Client: The target is a DUF3630 family protein from Bacteroidota.

Target sequence: MCYNLKTPNGGTEAVIDDNCGVSKFYAIAQTLANDLQVRFLNQVDETESLNWDFKYKDELLTLHFSMFNGVSIIPSGYNTHNVMEVANFLQKRVY

Starting minibinder: MSEEERREAERVEQKIRNAMEYIQVLEDEVRNSSPAEREERRRRVREVLPRGAKRMGESEMFRRAFERFRRELQ

Modelled complex:
């Protein structure tokens, strides 16, 4: 179930699945790379989370994974349109 | 047991499985990792897990599942 959260900066974080494993994160990353021609620029791997940055229509977005809180997409700014486009695209896929 | 309690138990168990899956992935990324680096990574995960549990709530069922998970990391 996809839903939205407000970021501290006023943007919109799109939650893709809040109770899933890292395998779904990798499947989603592969879908973005294969189907939206995304390239992951800044890949930050931490003890409980992954944050992989990518550009979509000239906006920097982050594919975020938390081992307790699942997968989401975080915008770099205030724009909600691009985040929601990517989130809607992902909801149409099966992982 | 009520349907709500069963669903909550399933959510908690799934979150523990998700954490175990990620930790296994970190350990499998040992192509250039030494045994000492792997032990340090496991130690760091054990340190952050209580923070994650606090964010998910603190039911007795979660605590039991979480303690089983911690023993597997040792």
């Amino acid at each position: 179930m996809c839903y939205n959260l407000k970021t501290p900066n006023g943007g919109t974080e799109a939650v893709i699945d809040d109770n899933c494993g890292v395998s779904k994160f990798y499947a989603i990353a592969q879908t973005l790379a294969n189907d939206l021609q995304v390239r992951f620029l800044n890949q930050v791997d931490e003890t409980e989370s992954l944050n992989w940055d990518f550009k979509y229509k000239d906006e920097l977005l982050t594919l975020h994974f938390s081992m307790f809180n699942g997968v989401s997409i975080i915008p770099s700014g205030y724009n909600t349109h691009n985040v929601m486009e990517v989130a809607n695209f992902l909801q149409k896929r099966v992982y | 047991m009520s349907e709500e309690e069963r669903r909550e138990a399933e959510r908690v168990e799934q979150k523990i499985r998700n954490a175990m899956e990620y930790i296994q992935v970190l350990e499998d990324e040992v192509r250039n990792s030494s045994p000492a680096e792997r032990e340090e990574r496991r130690r760091r995960v054990r340190e952050v897990l209580p923070r994650g549990a606090k964010r998910m709530g603190e039911s007795e069922m979660f605590r039991r599942a979480f303690e089983r998970f911690r023993r597997e990391l040792q």

Consultant: All structures and binding effects here are model predictions, so experiments might show something different.

Client: Does N32A bring about stronger binding than the starting design, our baseline?

Consultant: No, predicted binding is about the same, so the baseline stays. Neither asparagine nor alanine at this spot on the binder's first helix makes steady contact with the target.

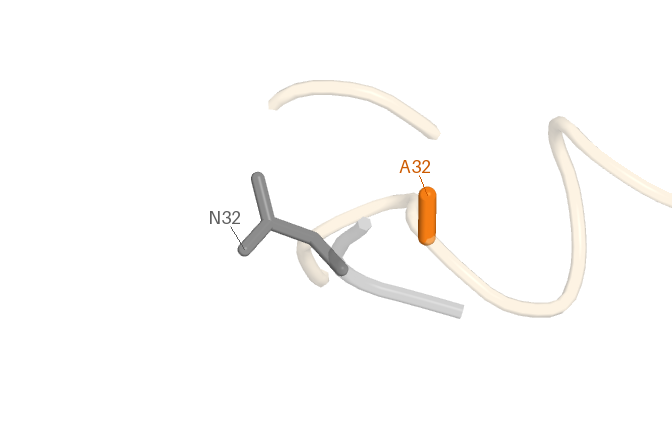
Close-up of N32A, with the old side chain gray and the new one orange; target residues, blue in these views, are too distant to appear. The close-ups each come from a single predicted structure, whose polar contacts are dashed; only those that persist from model to model count as bonds in the text.

Client: Does the E29Q mutant bind the target more tightly than the baseline?

Consultant: No, modelled binding is essentially unchanged, and the mutation is not kept. The binder's Glu29, on the first helix, sits near the target's Asp45, also negative. Glutamine removes that like-charge pairing but only grazes Asp45, so the repulsion probably costs little.

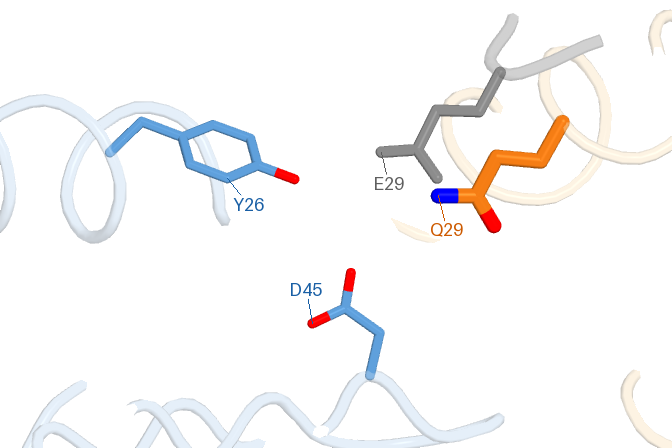
E29Q beside the target's Tyr26 and Asp45.

Client: Is binding worse or better with A19P and Y22H together?

Consultant: Far worse, by prediction, with no reliable bound arrangement. On the binder's first helix, Ala19 rests against the target's Met67. Binder Tyr22 nestles among the target's Val22, Glu48, Leu50, Phe65 and Met67, and hydrogen-bonds to the backbone of Glu46 and Ser49. Histidine is smaller and more polar for this largely greasy patch, while proline disrupts helices. Either could be responsible.

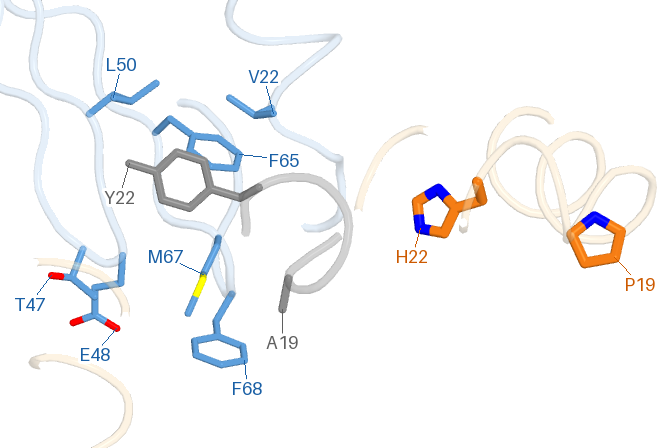
A19P and Y22H laid onto the baseline pose, with target residues including Val22, Leu50, Phe65 and Met67.

Client: Would the E47L mutant bind less well than the baseline?

Consultant: No, it is expected to bind better, and it becomes the baseline. Glu47, on the binder's second helix, has no steady target contact, and leucine only brushes the target's Asn42. The binder shifts, however: its Ala53 and Arg55 reach the target's Leu5, and Ala53 makes a backbone hydrogen bond with the target's Glu13. Binder Val25, Val45 and Leu49 lose their contacts. The benefit may come from this repositioning, since the leucine itself touches so little.

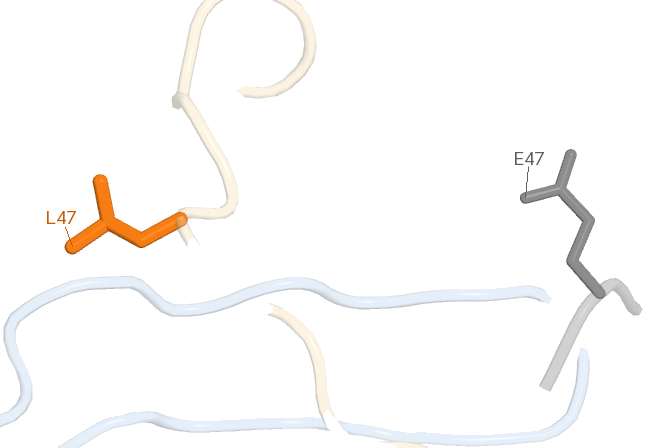
E47L, with the old binder laid onto the new pose and no target residue near enough to draw.

Client: Summarise the binding consequence of E21M.

Consultant: Greatly reduced binding is predicted, with no dependable placement on the target. Glu21, on the binder's first helix, lies against the target's Gly21 and Val22 and hydrogen-bonds to both the side chain and backbone of Ser23. Methionine has comparable length but lacks the carboxylate that likely anchors this spot.

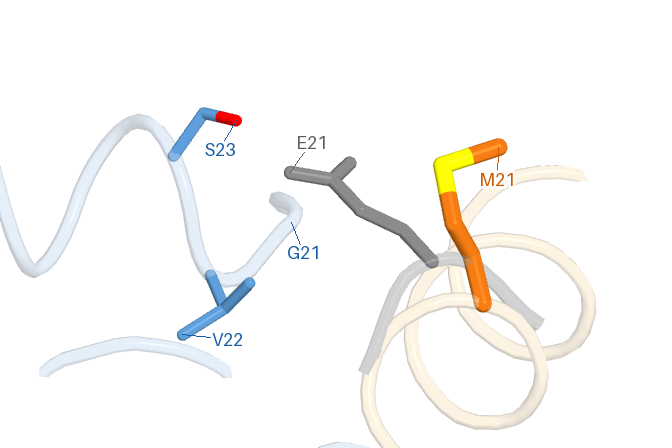
E21M laid onto the baseline pose, beside the target's Gly21, Val22 and Ser23.

Client: State how E21I with R55N alters the interaction.

Consultant: The computed interaction is sharply diminished, and the binder's position becomes uncertain. Isoleucine cannot supply Glu21's hydrogen bonds to the target's Ser23. Binder Arg55 touches the target's Leu5 and Asn69, bonds to Asn69's backbone and forms a salt bridge with Glu13; asparagine is shorter and uncharged. Losing Glu21 might suffice, but the two effects cannot be separated.

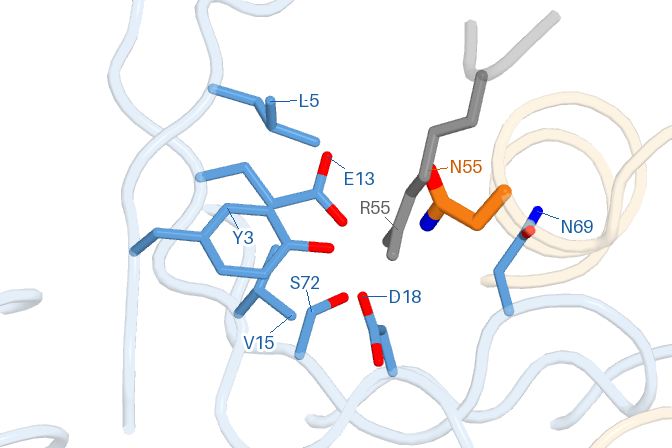
R55N laid onto the baseline pose, with target residues including Leu5, Glu13 and Asn69.

Client: Does R11Q strengthen binding?

Consultant: No, predicted binding weakens greatly, and no trustworthy pose emerges. Arg11, on the binder's first helix, forms a salt bridge with the target's Asp18 and a backbone hydrogen bond with Asn19. Glutamine is polar but shorter and neutral, which suggests that this loop needs a long, positive partner.

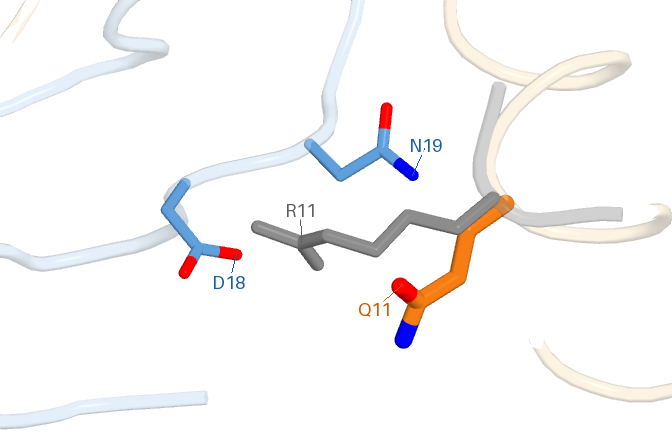
R11Q beside the target's Asp18 and Asn19.

Client: Does the mutant with N18H and Y22Q bind more tightly?

Consultant: No, modelled binding is much weaker, with no clear docking position. Asn18, on the binder's first helix, hydrogen-bonds to the target's Asn19 and fits against Cys20 and Gly21, bonding to their backbone. A bulkier histidine may not suit that close fit. Glutamine at 22 meanwhile removes the ring that meets the target's Val22, Leu50, Phe65 and Met67. Neither mutation can be blamed alone.

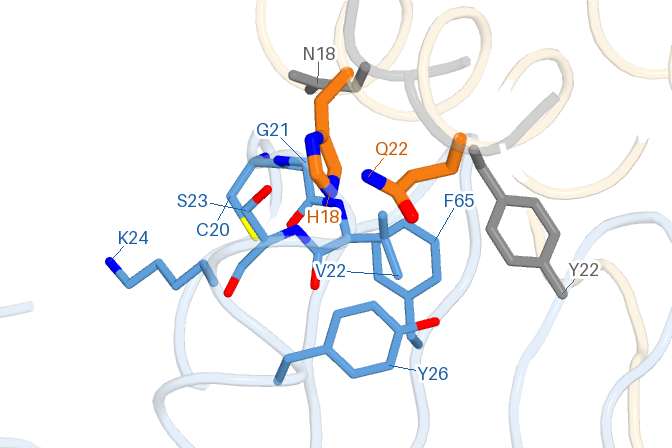
N18H and Y22Q laid onto the baseline pose, with target residues including Cys20, Gly21, Val22 and Phe65.

Client: Is binding worse or better with K15S and N18I?

Consultant: Much worse in the prediction, which finds no convincing bound pose. Lys15, on the binder's first helix, touches the target's Asn19 and hydrogen-bonds to the backbone of Asp18 and Phe68. Serine is probably too short to do so, and isoleucine lacks Asn18's hydrogen-bonding amide. Either loss could matter.

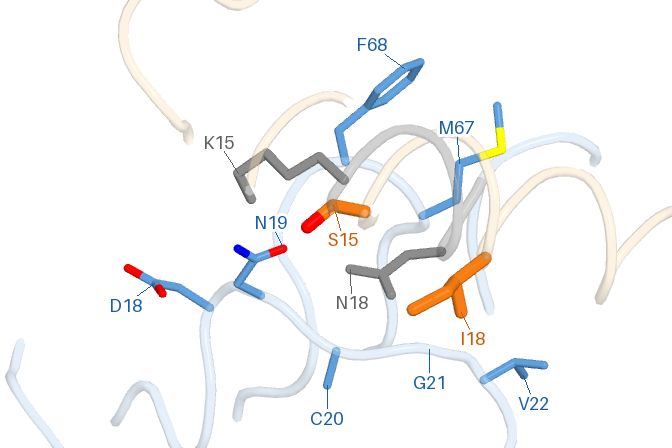
K15S and N18I laid onto the baseline pose, near the target's Asp18 to Val22, Met67 and Phe68.

Client: Would the R46F mutant bind less well?

Consultant: Yes, less well, as modelled. Arg46, on the binder's second helix, lies against the target's Val44 and Asn51 and hydrogen-bonds to Thr62. Phenylalanine cannot make that bond and finds no steady contact. The binder shifts, regaining its Leu49 contact with the target's Phe68 but losing those with Leu5 and Glu13 that came with E47L.

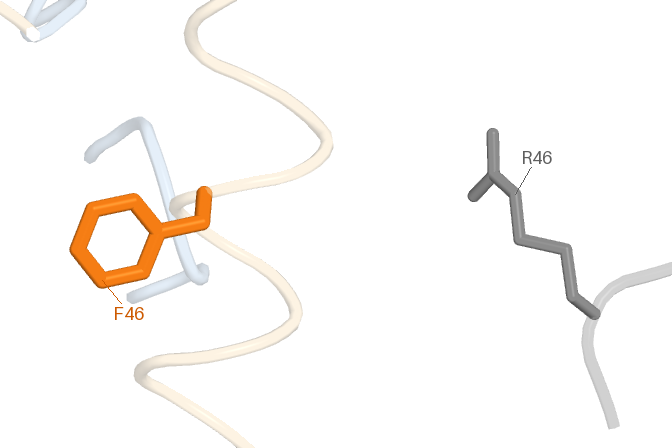
R46F, with the old binder laid onto the new pose and no target residue within drawing range.

Client: Summarise what G52I does to binding.

Consultant: Enhanced binding is predicted, and this mutant, still carrying E47L, becomes the baseline. Gly52, on the binder's second helix, only skims the target's Pro8, Glu13 and Ile74. The pose changes, and isoleucine lightly touches the target's Met67 and Phe68 instead. Binder Arg44 now engages the target's Asp45 and Glu46, and binder Val25 returns to the target's Val22, although binder Lys15, Glu21 and Tyr22 give up some contacts. A hydrophobic side chain may favor seating this helix beside the greasy loop residues.

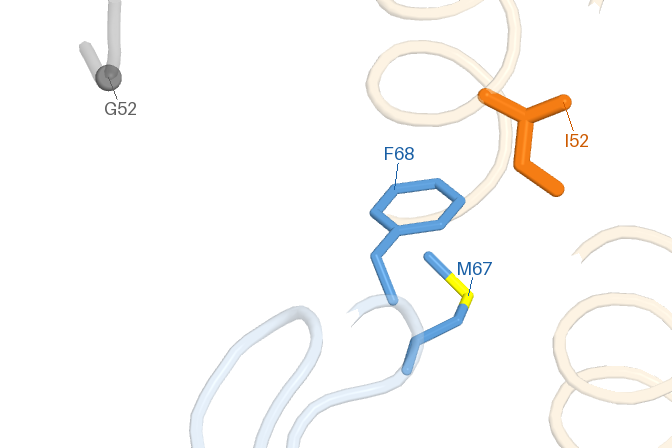
G52I, with the old binder laid onto the new pose, beside the target's Met67 and Phe68.

Client: State how R44V with R51A alters the interaction.

Consultant: The predicted interaction is diminished. Both arginines, on the binder's second helix, face an acidic target loop. Arg44 forms a salt bridge with Asp45 and bonds to Glu46's backbone, whereas valine just grazes Glu46 and Thr47. Alanine at 51 still touches the target's Glu48 but loses the salt bridge to it. Removing these charge pairs plausibly explains the drop, though each one's share is unknown.

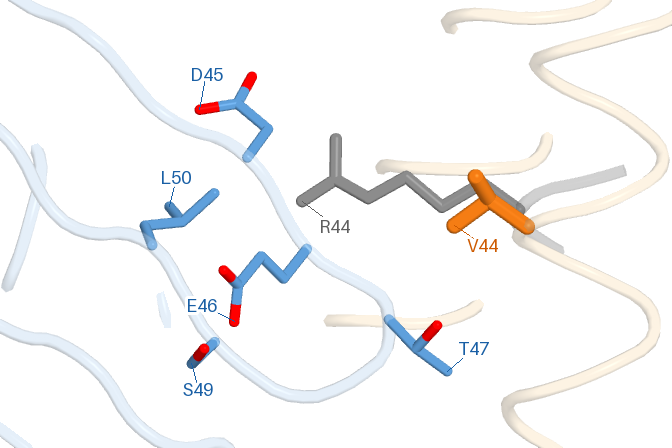
R44V beside the target's Asp45, Glu46, Thr47, Ser49 and Leu50.

Client: Does R44H on its own bring about stronger binding?

Consultant: No, computed binding weakens. Histidine rests against the target's Thr47 but loses the salt bridge to Asp45 and the bond to Glu46's backbone. Binder Arg55 gains a salt bridge with the target's Glu48, while binder Tyr22, Leu47 and Val48 lose some packing. Arginine's reach and charge seem to suit this loop better than a short, mostly neutral ring.

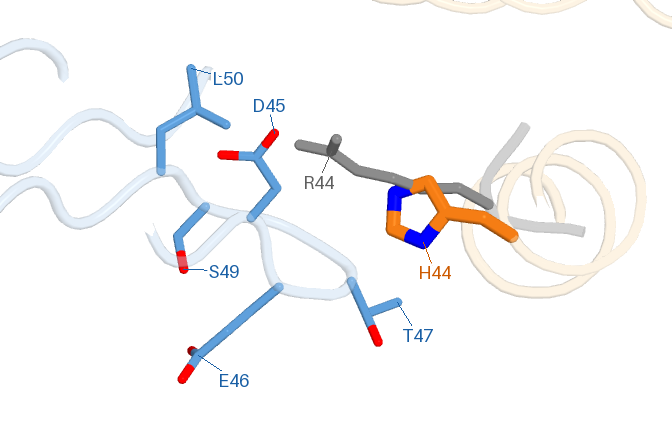
R44H beside the target's Asp45, Glu46, Thr47, Ser49 and Leu50.

Client: On the current baseline, does the E29Q mutant bind more tightly?

Consultant: No, predicted binding is essentially unchanged, so Glu29 stays. Either side chain now makes only glancing contact with the target's Tyr26. Binder Glu21 regains its bond to the backbone of the target's Ser23, while binder Arg51 loses its salt bridge. Charge at 29 appears to matter little.

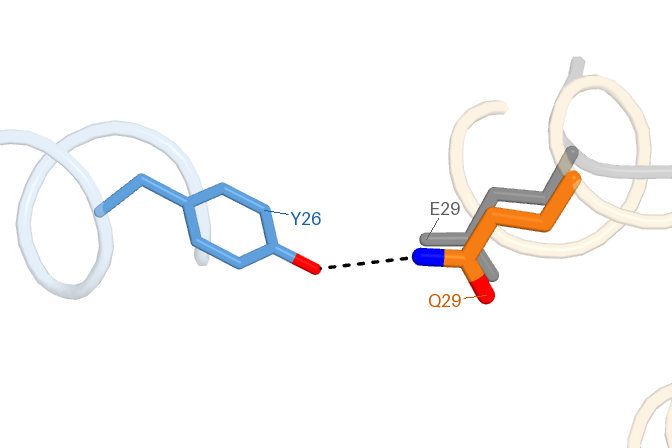
E29Q beside the target's Tyr26.

Client: Is binding worse or better with E21P?

Consultant: Far worse, as computed, with no well-defined pose. In this baseline, binder Glu21 hydrogen-bonds to the target's Ser23 and the backbone of Val22. Proline's side chain can make neither bond and may also distort the helix.

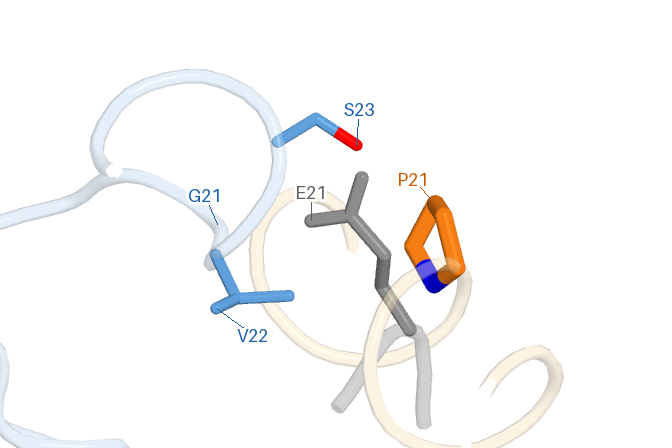
E21P laid onto the baseline pose, beside the target's Gly21, Val22 and Ser23.

Client: Would the E21R mutant bind less well?

Consultant: Yes, it is expected to bind far less well, and it cannot be placed reliably. Arginine is polar, but its side chain donates hydrogen bonds where glutamate accepts them. The target's Val22 and Ser23 lie at the start of a helix, where exposed backbone NH groups generally welcome a negative acceptor. That would explain why methionine, isoleucine, proline and arginine all fare poorly here.

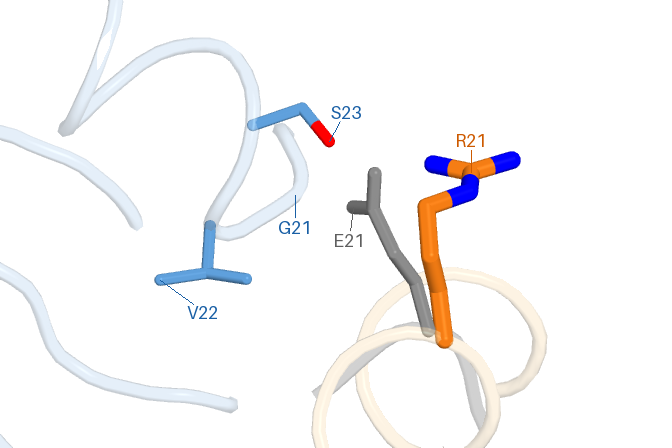
E21R laid onto the baseline pose, beside the target's Gly21, Val22 and Ser23.

Client: Summarise the binding consequence of A9L with I16V.

Consultant: Greatly enhanced binding is predicted, and both mutations are kept. Neither position, on the binder's first helix, steadily touches the target before or after. Elsewhere, binder Tyr22 and Arg44 gain packing against the target's Leu50. Tyr22 trades packing on the target's Glu48 for a bond to its backbone, and Arg44 loses its packing on Asp45 and bond to Glu46. The mutations may adjust how the binder's helices sit together, but the contacts do not explain so large a gain or show which mutation matters.

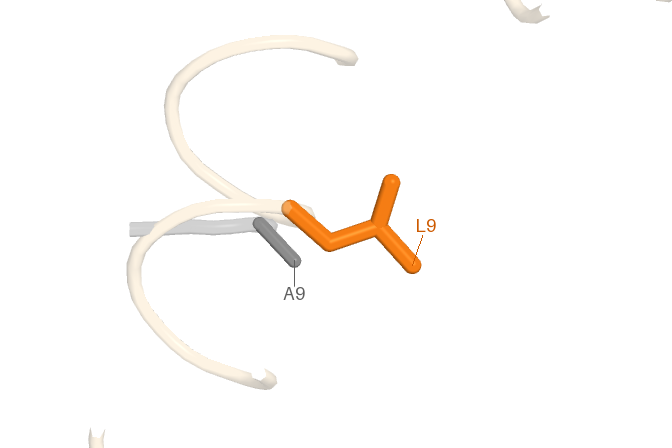
A9L, with no target residue close enough to show.

Client: Which design is best overall?

Consultant: The one carrying A9L, I16V, E47L and G52I, which is predicted to bind far better than the start, in a confidently modelled complex.

Its sequence: MSEEERRELERVEQKVRNAMEYIQVLEDEVRNSSPAEREERRRRVRLVLPRIAKRMGESEMFRRAFERFRRELQ

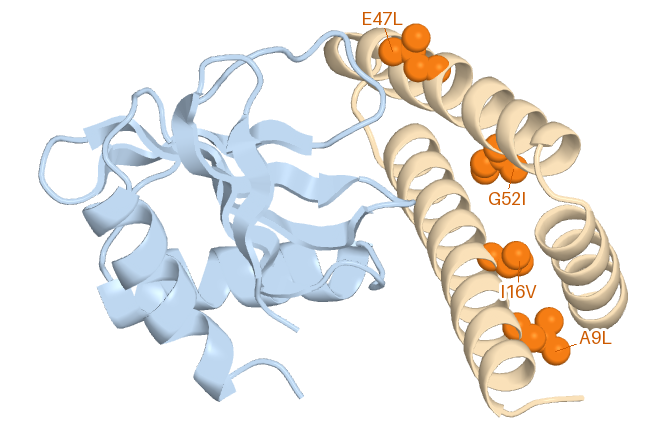
The final complex, with the target pale blue, the binder pale orange and the changed side chains as orange spheres.

Client: What does this target want from a binder?

Consultant: The predictions favor a first helix with precise polar partners for the target's Asp18 to Ser23: a long, positive Arg11 for Asp18 and a hydrogen-bond-accepting Glu21 for Val22 and Ser23. They also favor keeping the binder's Lys15 and Asn18 for backbone hydrogen bonds, and its aromatic Tyr22 for the target's Val22, Leu50, Phe65 and Met67, though those three are changed only in double mutants.

On the second helix, they favor hydrophobic residues: Leu47 ends up against the target's Thr47 and Glu48, and Ile52 against Met67. Long, positive side chains suit the acidic loop, where binder Arg44 finally bonds to the backbone of Thr47 and Ser49, and binder Arg51 pairs with Glu48. Leu9 and Val16 are favored as a pair, despite lying off the interface.

The predictions argue against replacing the binder's Glu21, neutralising Arg11, swapping out Arg44, putting phenylalanine at 46 or placing proline in the first helix. Glutamine at 29 and alanine at 32 make little predicted difference.